The target is a bacterial PIN domain-containing protein.

Target sequence: MKFYAVIDTNVIVSALLKWNSVPGVVLQAVFNGFVVPVYNDEILNEYRNVLNRPKFGFSSELISETISQIESLGVMENALETVAEAMPDPKDIVFYSIALSHGKTAETHLVTGNVKHFPANPIVVTPRQMLDILCM

Starting binder sequence: MPRFEVDRRDNSRPFYGYPLDEDEGYRYFAAYFDDDEDDTVHVFFFAQFDDGRRAAIEVTRERVTEETLEELFEAFVERVENR

Backbone model:
């Protein structure tokens, strides 16, 4: 059974800041093909915008390599599921919508450090919870 | 027989970076993190097979040497291949 995940941008940031960490292991599972990342163009643009923020100090090569690997190893989901729930940050809507949409055809999680920013739904998991799921 | 690459200075790479037996229809890799507390290491081993079987395990140890990692990995491989 394949694991599919929409990865919140901050999980990628945390992984790149400290590779040998819980979010780092999640991203390593992605890069080794154990977890299939799910995205659309809006999500990929969010990755580019956030990873390029000067405060993080990531090189352009690291950023482009990271995003290219996610694109190459993952799947594009273009269908947006309607989301009735209010969310504090409108940017989070697309992440949740894509995870719900892909979840219609495959077991799909949304991996985020900020589960409280999303509706109460078992598909919304922390990086630690995602690792627990992978080891079941 | 497994071959491992370890870069202890640079935590940007997996602890045991890529599959050992891709041509035989399965892949293994490893990753780890140190707990915020000294001496505790959480080691993950992952296996994927072309037939769709998947396995992963998390092992927590207070101290990990290269020999310990090789023993743990070999035990994981044996368990997965006998399932």
């Amino acid at each position: 059974m394949k694991f599919y995940a929409v990865i919140d941008t901050n999980v990628i940031v945390s992984a790149l800041l400290k590779w040998n960490s819980v979010p780092g292991v999640v991203l390593q599972a992605v890069f080794n093909g154990f977890v299939v990342p799910v995205y659309n163009d809006e999500i990929l643009n969010e990755y580019r915008n956030v990873l390029n923020r000067p405060k993080f100090g990531f090189s352009s090569e690291l950023i482009s390599e990271t995003i290219s690997q996610i694109e190459s190893l993952g799947v594009m989901e273009n269908a947006l599921e309607t989301v009735a729930e209010a969310m504090p940050d409108p940017k989070d809507i697309v992440f949740y919508s894509i995870a719900l949409s892909h979840g219609k055809t495959a077991e799909t999680h949304l991996v985020t450090g900020n589960v409280k920013h999303f509706p109460a739904n078992p598909i919304v998991v922390t990086p630690r919870q995602m690792l627990d799921i992978l080891c079941m | 027989m497994p071959r491992f690459e370890v870069d202890r200075r640079d935590n940007s790479r997996p602890f045991y970076g890529y599959p050992l037996d891709e041509d035989e229809g399965y892949r293994y890799f490893a990753a780890y993190f140190d707990d915020d507390e000294d001496d505790t290491v959480h080691v993950f081993f992952f296996a994927q097979f072309d037939d769709g079987r998947r396995a992963a395990i998390e092992v927590t140890r207070e101290r990990v040497t290269e020999e310990t990692l090789e023993e743990l990995f070999e035990a994981f491989v044996e368990r997965v291949e006998n399932r």

Every structure and outcome here is computed, and none is measured.

The binder's Glu58 forms a salt bridge with target Arg128 but lies near the like-charged Asp132. What does E58D do?

Prediction: The swap is predicted to be severely damaging. The mutant cannot be placed reliably on the target; perhaps aspartate is too short to reach Arg128. The starting binder remains the parent sequence, which changes only when a swap improves on it.

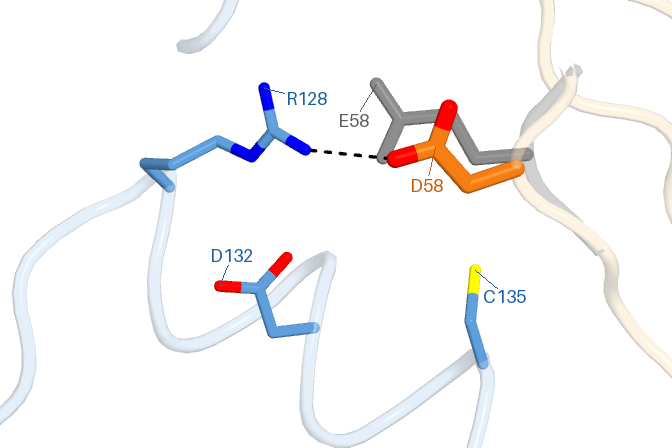
E58D beside target Arg128, Asp132 and Cys135, with the old side chain gray, the new one orange and target residues blue. Here and below, any dashes link polar atoms that lie close in one sampled model; the text goes by what most predictions agree on, which may be fewer bonds.

Binder loop residue Asn11 only grazes target Trp19. How does N11D fare?

Prediction: It is predicted to be neutral. Asp11 makes no lasting contact, which suggests that this side chain contributes little.

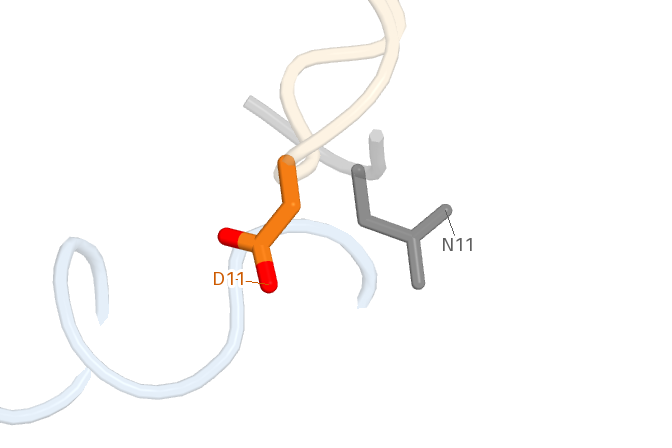
N11D, with the old binder overlaid on the new pose.

Ser12, in the same binder loop, has no stable contact with the target. What follows from S12A?

Prediction: Alanine is predicted to be tolerated, without gain. It also finds no partner, and although the binder shifts, the contacts gained and lost elsewhere appear to balance.

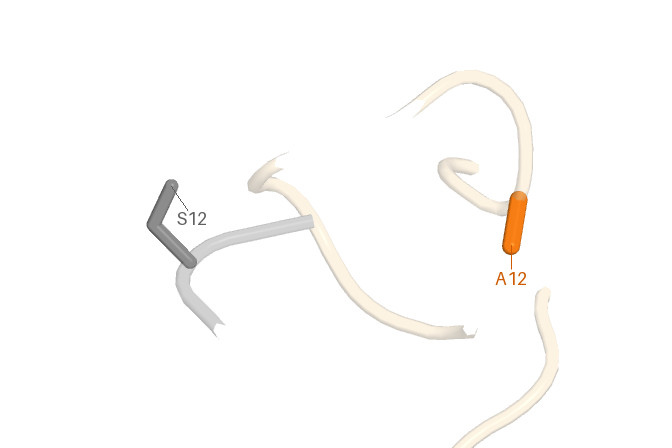
S12A, with the old binder overlaid on the new pose.

Phe33, on the binder's second strand, rests against target Asn20, Ser21 and Val22. What does F33Y do?

Prediction: This swap is predicted to boost binding and enters the parent sequence. Tyr33 keeps those contacts, adds target Val25 and hydrogen-bonds to target Arg128. The hydroxyl probably supplies a polar anchor while the ring continues to pack.

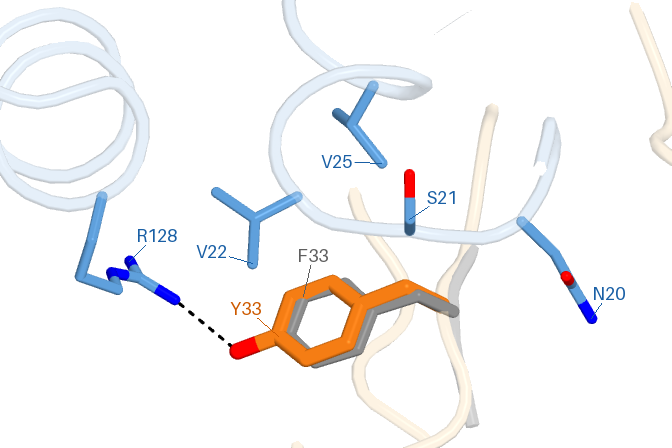
F33Y with target Asn20, Ser21, Val22, Val25 and Arg128.

Binder Tyr33 now spans target Asn20, Ser21, Val22, Val25 and Arg128. How does Y33W compare?

Prediction: The mutant is predicted to bind far worse. Trp33 retains the first three contacts but loses Val25 and the Arg128 hydrogen bond, and the binder shifts. The larger ring apparently cannot stand in for tyrosine's hydroxyl.

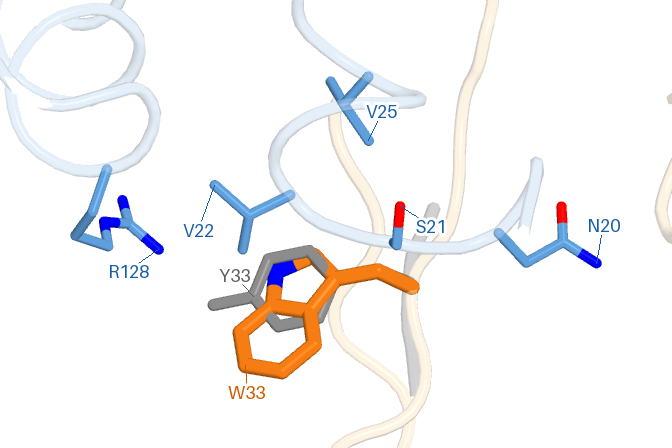
Y33W with target Asn20, Ser21, Val22, Val25 and Arg128.

On the same binder strand, Tyr32 lies against target Asn20. What is the effect of Y32W?

Prediction: It is predicted to be beneficial and joins F33Y in the parent sequence. Trp32 only brushes target Trp19, Asn20, Ser21 and Val25. Binder Arg13 gains a salt bridge to target Glu65, and binder Phe15 meets target Trp19 and Phe31, although binder Asp36 loses its salt bridge to target Lys18. The benefit may be indirect, through a better-seated loop.

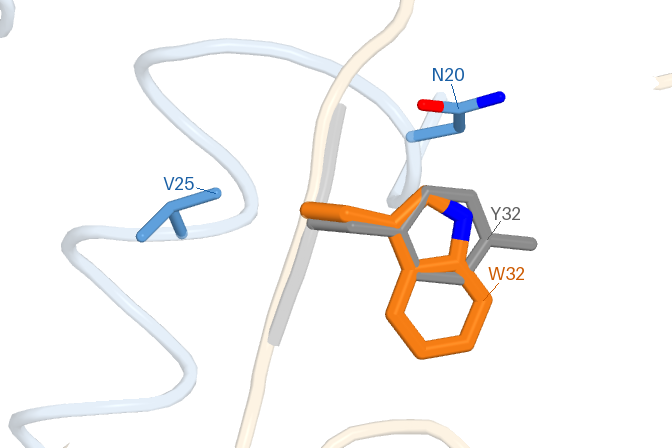
Y32W with target Asn20 and Val25.

Binder loop residue Arg8 makes slight contact with target Gln28. What happens with R8W?

Prediction: The swap is predicted to diminish binding. Trp8 finds no steady partner, and the binder's Arg13 salt bridge and Phe15 contact with target Trp19 disappear. The bulky ring may unsettle the loop.

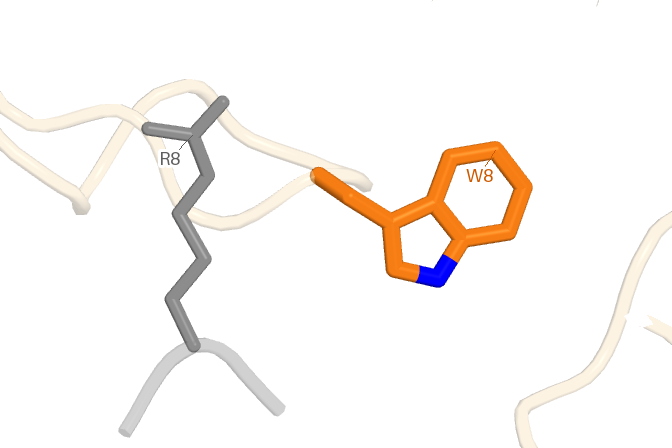
R8W, with the old binder overlaid on the new pose.

Binder Ser12 still has no lasting target contact. What does S12G do?

Prediction: Glycine is predicted to be strongly deleterious. It makes no stable contact either, while binder Tyr16 loses target Phe31 and Gln69. Since alanine is tolerated in the starting binder, added loop flexibility is a likelier cause than the missing hydroxyl.

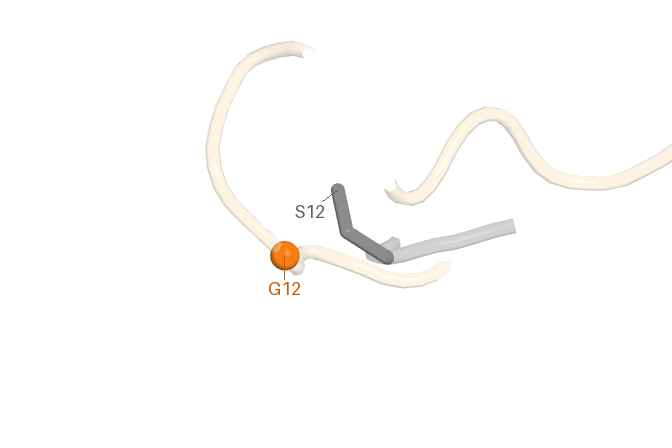
S12G, with the old binder overlaid on the new pose.

Asp34, on the binder's second strand, hydrogen-bonds to target Asn20 through both backbone and side chain. How does D34P fare?

Prediction: This mutant is predicted to bind much worse. Pro34 hardly reaches Asn20, and some binder loop contacts vanish. Proline has neither a backbone NH nor a polar side chain, which probably explains the lost bonds.

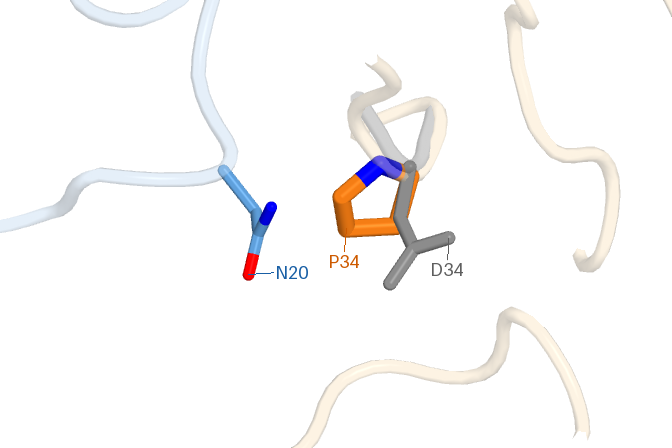
D34P with target Asn20.

Gln48, on the binder's third strand, hydrogen-bonds to the backbone of target Asn32 and leans on target Phe34. What comes of Q48V?

Prediction: The swap is predicted to be neutral and is not kept. Val48 retains Phe34 but gives up the hydrogen bond. New contacts from binder Phe15 to target Leu62 and from binder Tyr16 to target Glu65 may compensate.

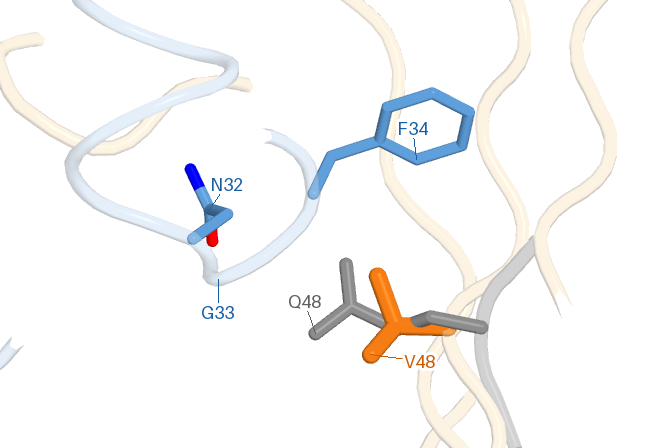
Q48V with target Asn32, Gly33 and Phe34.

With binder Gln48 still engaging target Asn32 and Phe34, what does Q48W do?

Prediction: Tryptophan is predicted to be highly damaging. It covers target Asn32, Gly33 and Phe34 without the hydrogen bond, and the binder loop trades contacts, losing the Arg13 salt bridge. Valine also lacks that hydrogen bond, so bulk is the likelier problem.

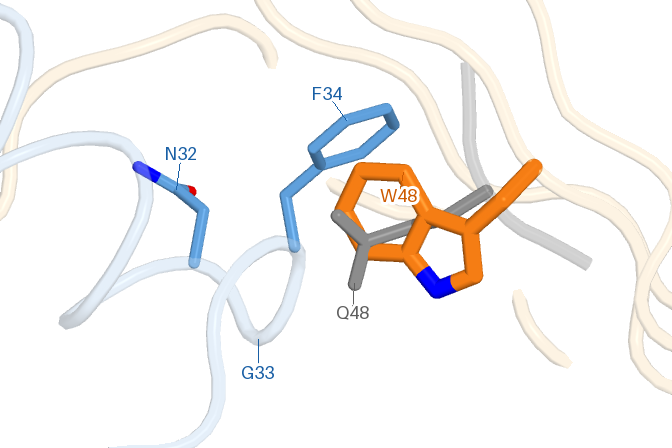
Q48W with target Asn32, Gly33 and Phe34.

Binder loop residue Phe15 nestles against target Trp19, Phe31 and Glu65. How does F15Y compare?

Prediction: The mutant is predicted to bind worse. Tyr15 merely skims target Gln69, and binder Tyr16 and Gly17 lose their backbone hydrogen bonds to the target. A hydroxyl may fit poorly in this largely aromatic patch.

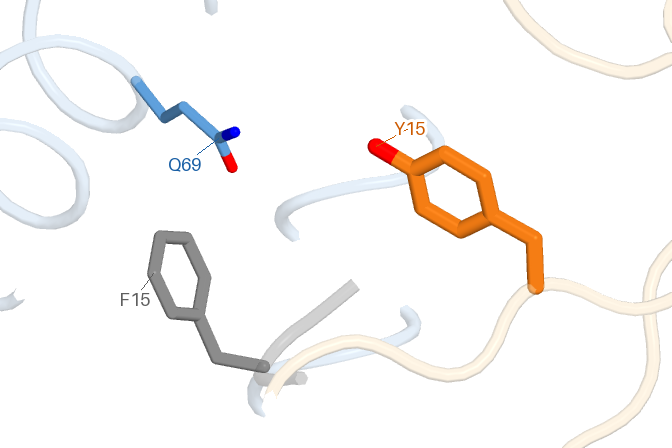
F15Y near target Gln69, with the old binder overlaid on the new pose.

Arg54, on the binder's fourth strand, hydrogen-bonds to the backbone of target Gly33 and lies along target Phe34. What follows from R54L?

Prediction: It is predicted to diminish binding sharply. Leu54 still meets Phe34 but cannot make the hydrogen bond, and binder Gln48 loses its own to target Asn32. Nonpolar contact alone seems insufficient here.

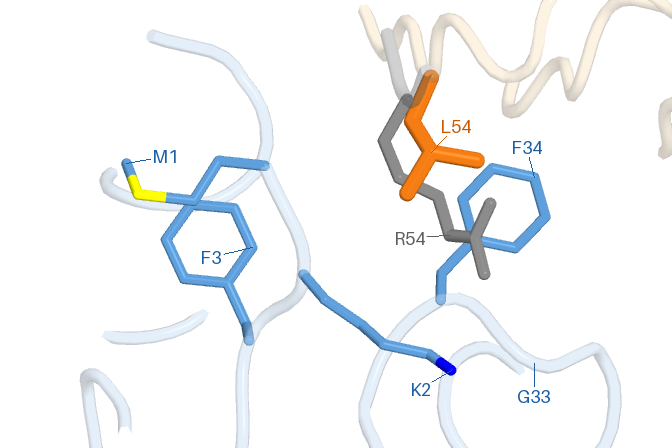
R54L with target Met1, Lys2, Phe3, Gly33 and Phe34.

Ala47, on the binder's third strand, scarcely contacts target Phe34. What is the effect of A47V?

Prediction: Valine is predicted to be deleterious. Its contact with Phe34 stays marginal, while binder Phe15 loses target Trp19, Phe31 and Glu65. The extra volume may disturb the binder's own packing.

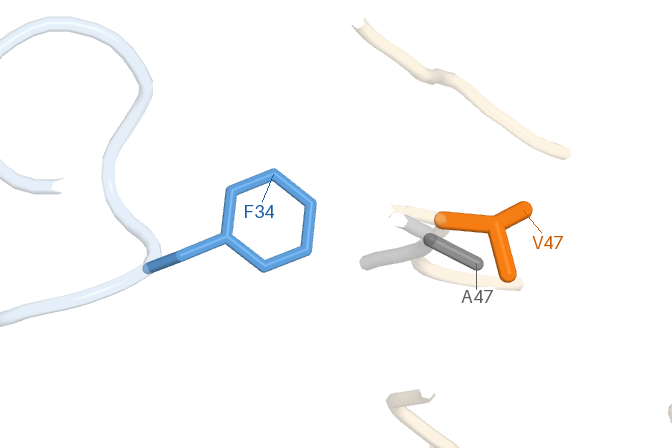
A47V with target Phe34.

In the parent sequence, Tyr33 sits against target Ser21 and Val22 and hydrogen-bonds to Arg128. What does the reversal Y33F do with binder Trp32 present?

Prediction: The mutant is predicted to bind far worse. Phe33 contacts target Asn20, Ser21 and Val22, but the Arg128 bond and some loop contacts are gone. Only the hydroxyl is removed, which supports its role as an anchor.

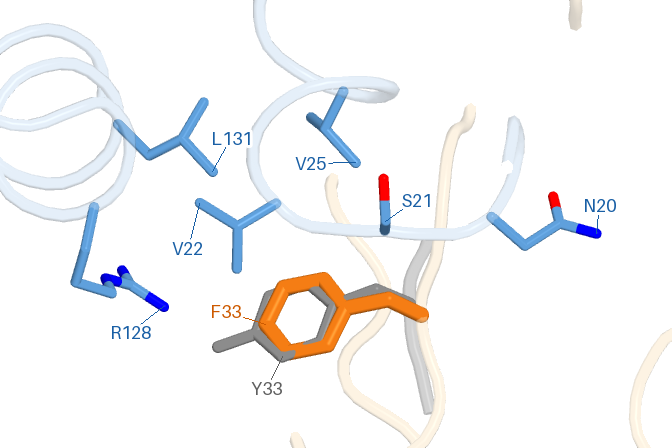
Y33F with target Asn20, Ser21, Val22, Val25, Arg128 and Leu131.

Binder Ala47 remains at the fringe of target Phe34. How does A47K fare?

Prediction: Lysine is predicted to be very damaging. It too only grazes Phe34, and binder Arg27 and Asp34 lose hydrogen bonds to target Asn32 and Asn20, respectively. As with valine, room may be short, and the charge could add to the cost.

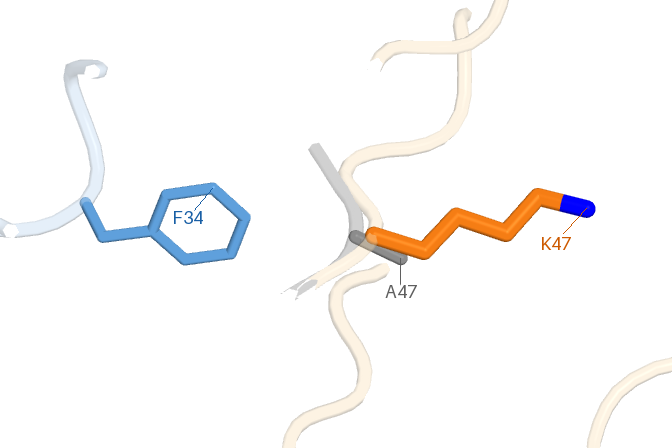
A47K with target Phe34.

Binder loop residue Gly17 hydrogen-bonds through its backbone to target Gln28. What happens with G17E?

Prediction: The swap is predicted to diminish binding greatly. Glu17 holds no steady contact, the binder shifts, and its Arg13 and Phe15 lose target partners. The loop probably depends on glycine's small size or backbone freedom.

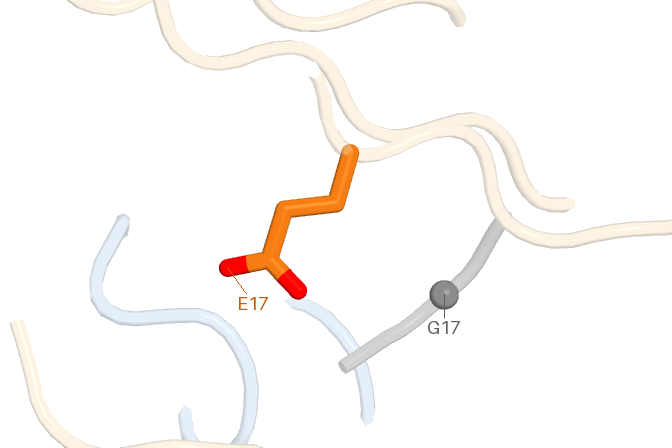
G17E, with the old binder overlaid on the new pose.

The best design carries F33Y and Y32W and is predicted to bind far better than the starting binder, with a confidently modelled interface.

Final sequence: MPRFEVDRRDNSRPFYGYPLDEDEGYRYFAAWYDDDEDDTVHVFFFAQFDDGRRAAIEVTRERVTEETLEELFEAFVERVENR

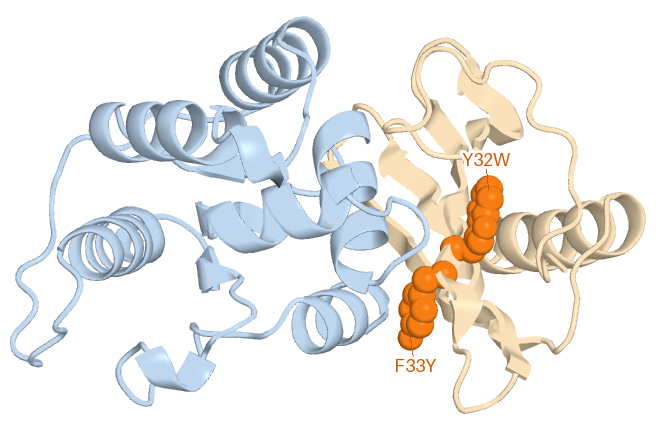
The final complex, with the target pale blue, the binder pale orange and the Y32W and F33Y side chains as orange spheres.

The predictions favor a nonpolar strand face, with binder Phe29, Ala31, Phe44, Phe46 and Ala56 covering target Val25, Ala29, Phe34, Leu131 and Cys135, although no swap tests these positions. Around it, they favor binder Tyr33 and Glu58 for target Arg128, binder Asp34 for target Asn20, and binder Arg54 for the backbone of target Gly33. Tryptophan at binder position 32 appears to help seat the loop, where Arg13 pairs with target Glu65, and Phe15 and Tyr16 meet target Phe31.

On the binder, the predictions argue against glycine at 12, tyrosine at 15, replacing Gly17 with glutamate, proline at 34, leucine at 54, a shorter acid at 58 and enlarging Ala47. Glutamine or valine serves at 48, but tryptophan is disfavored there, as it is at 8 and 33.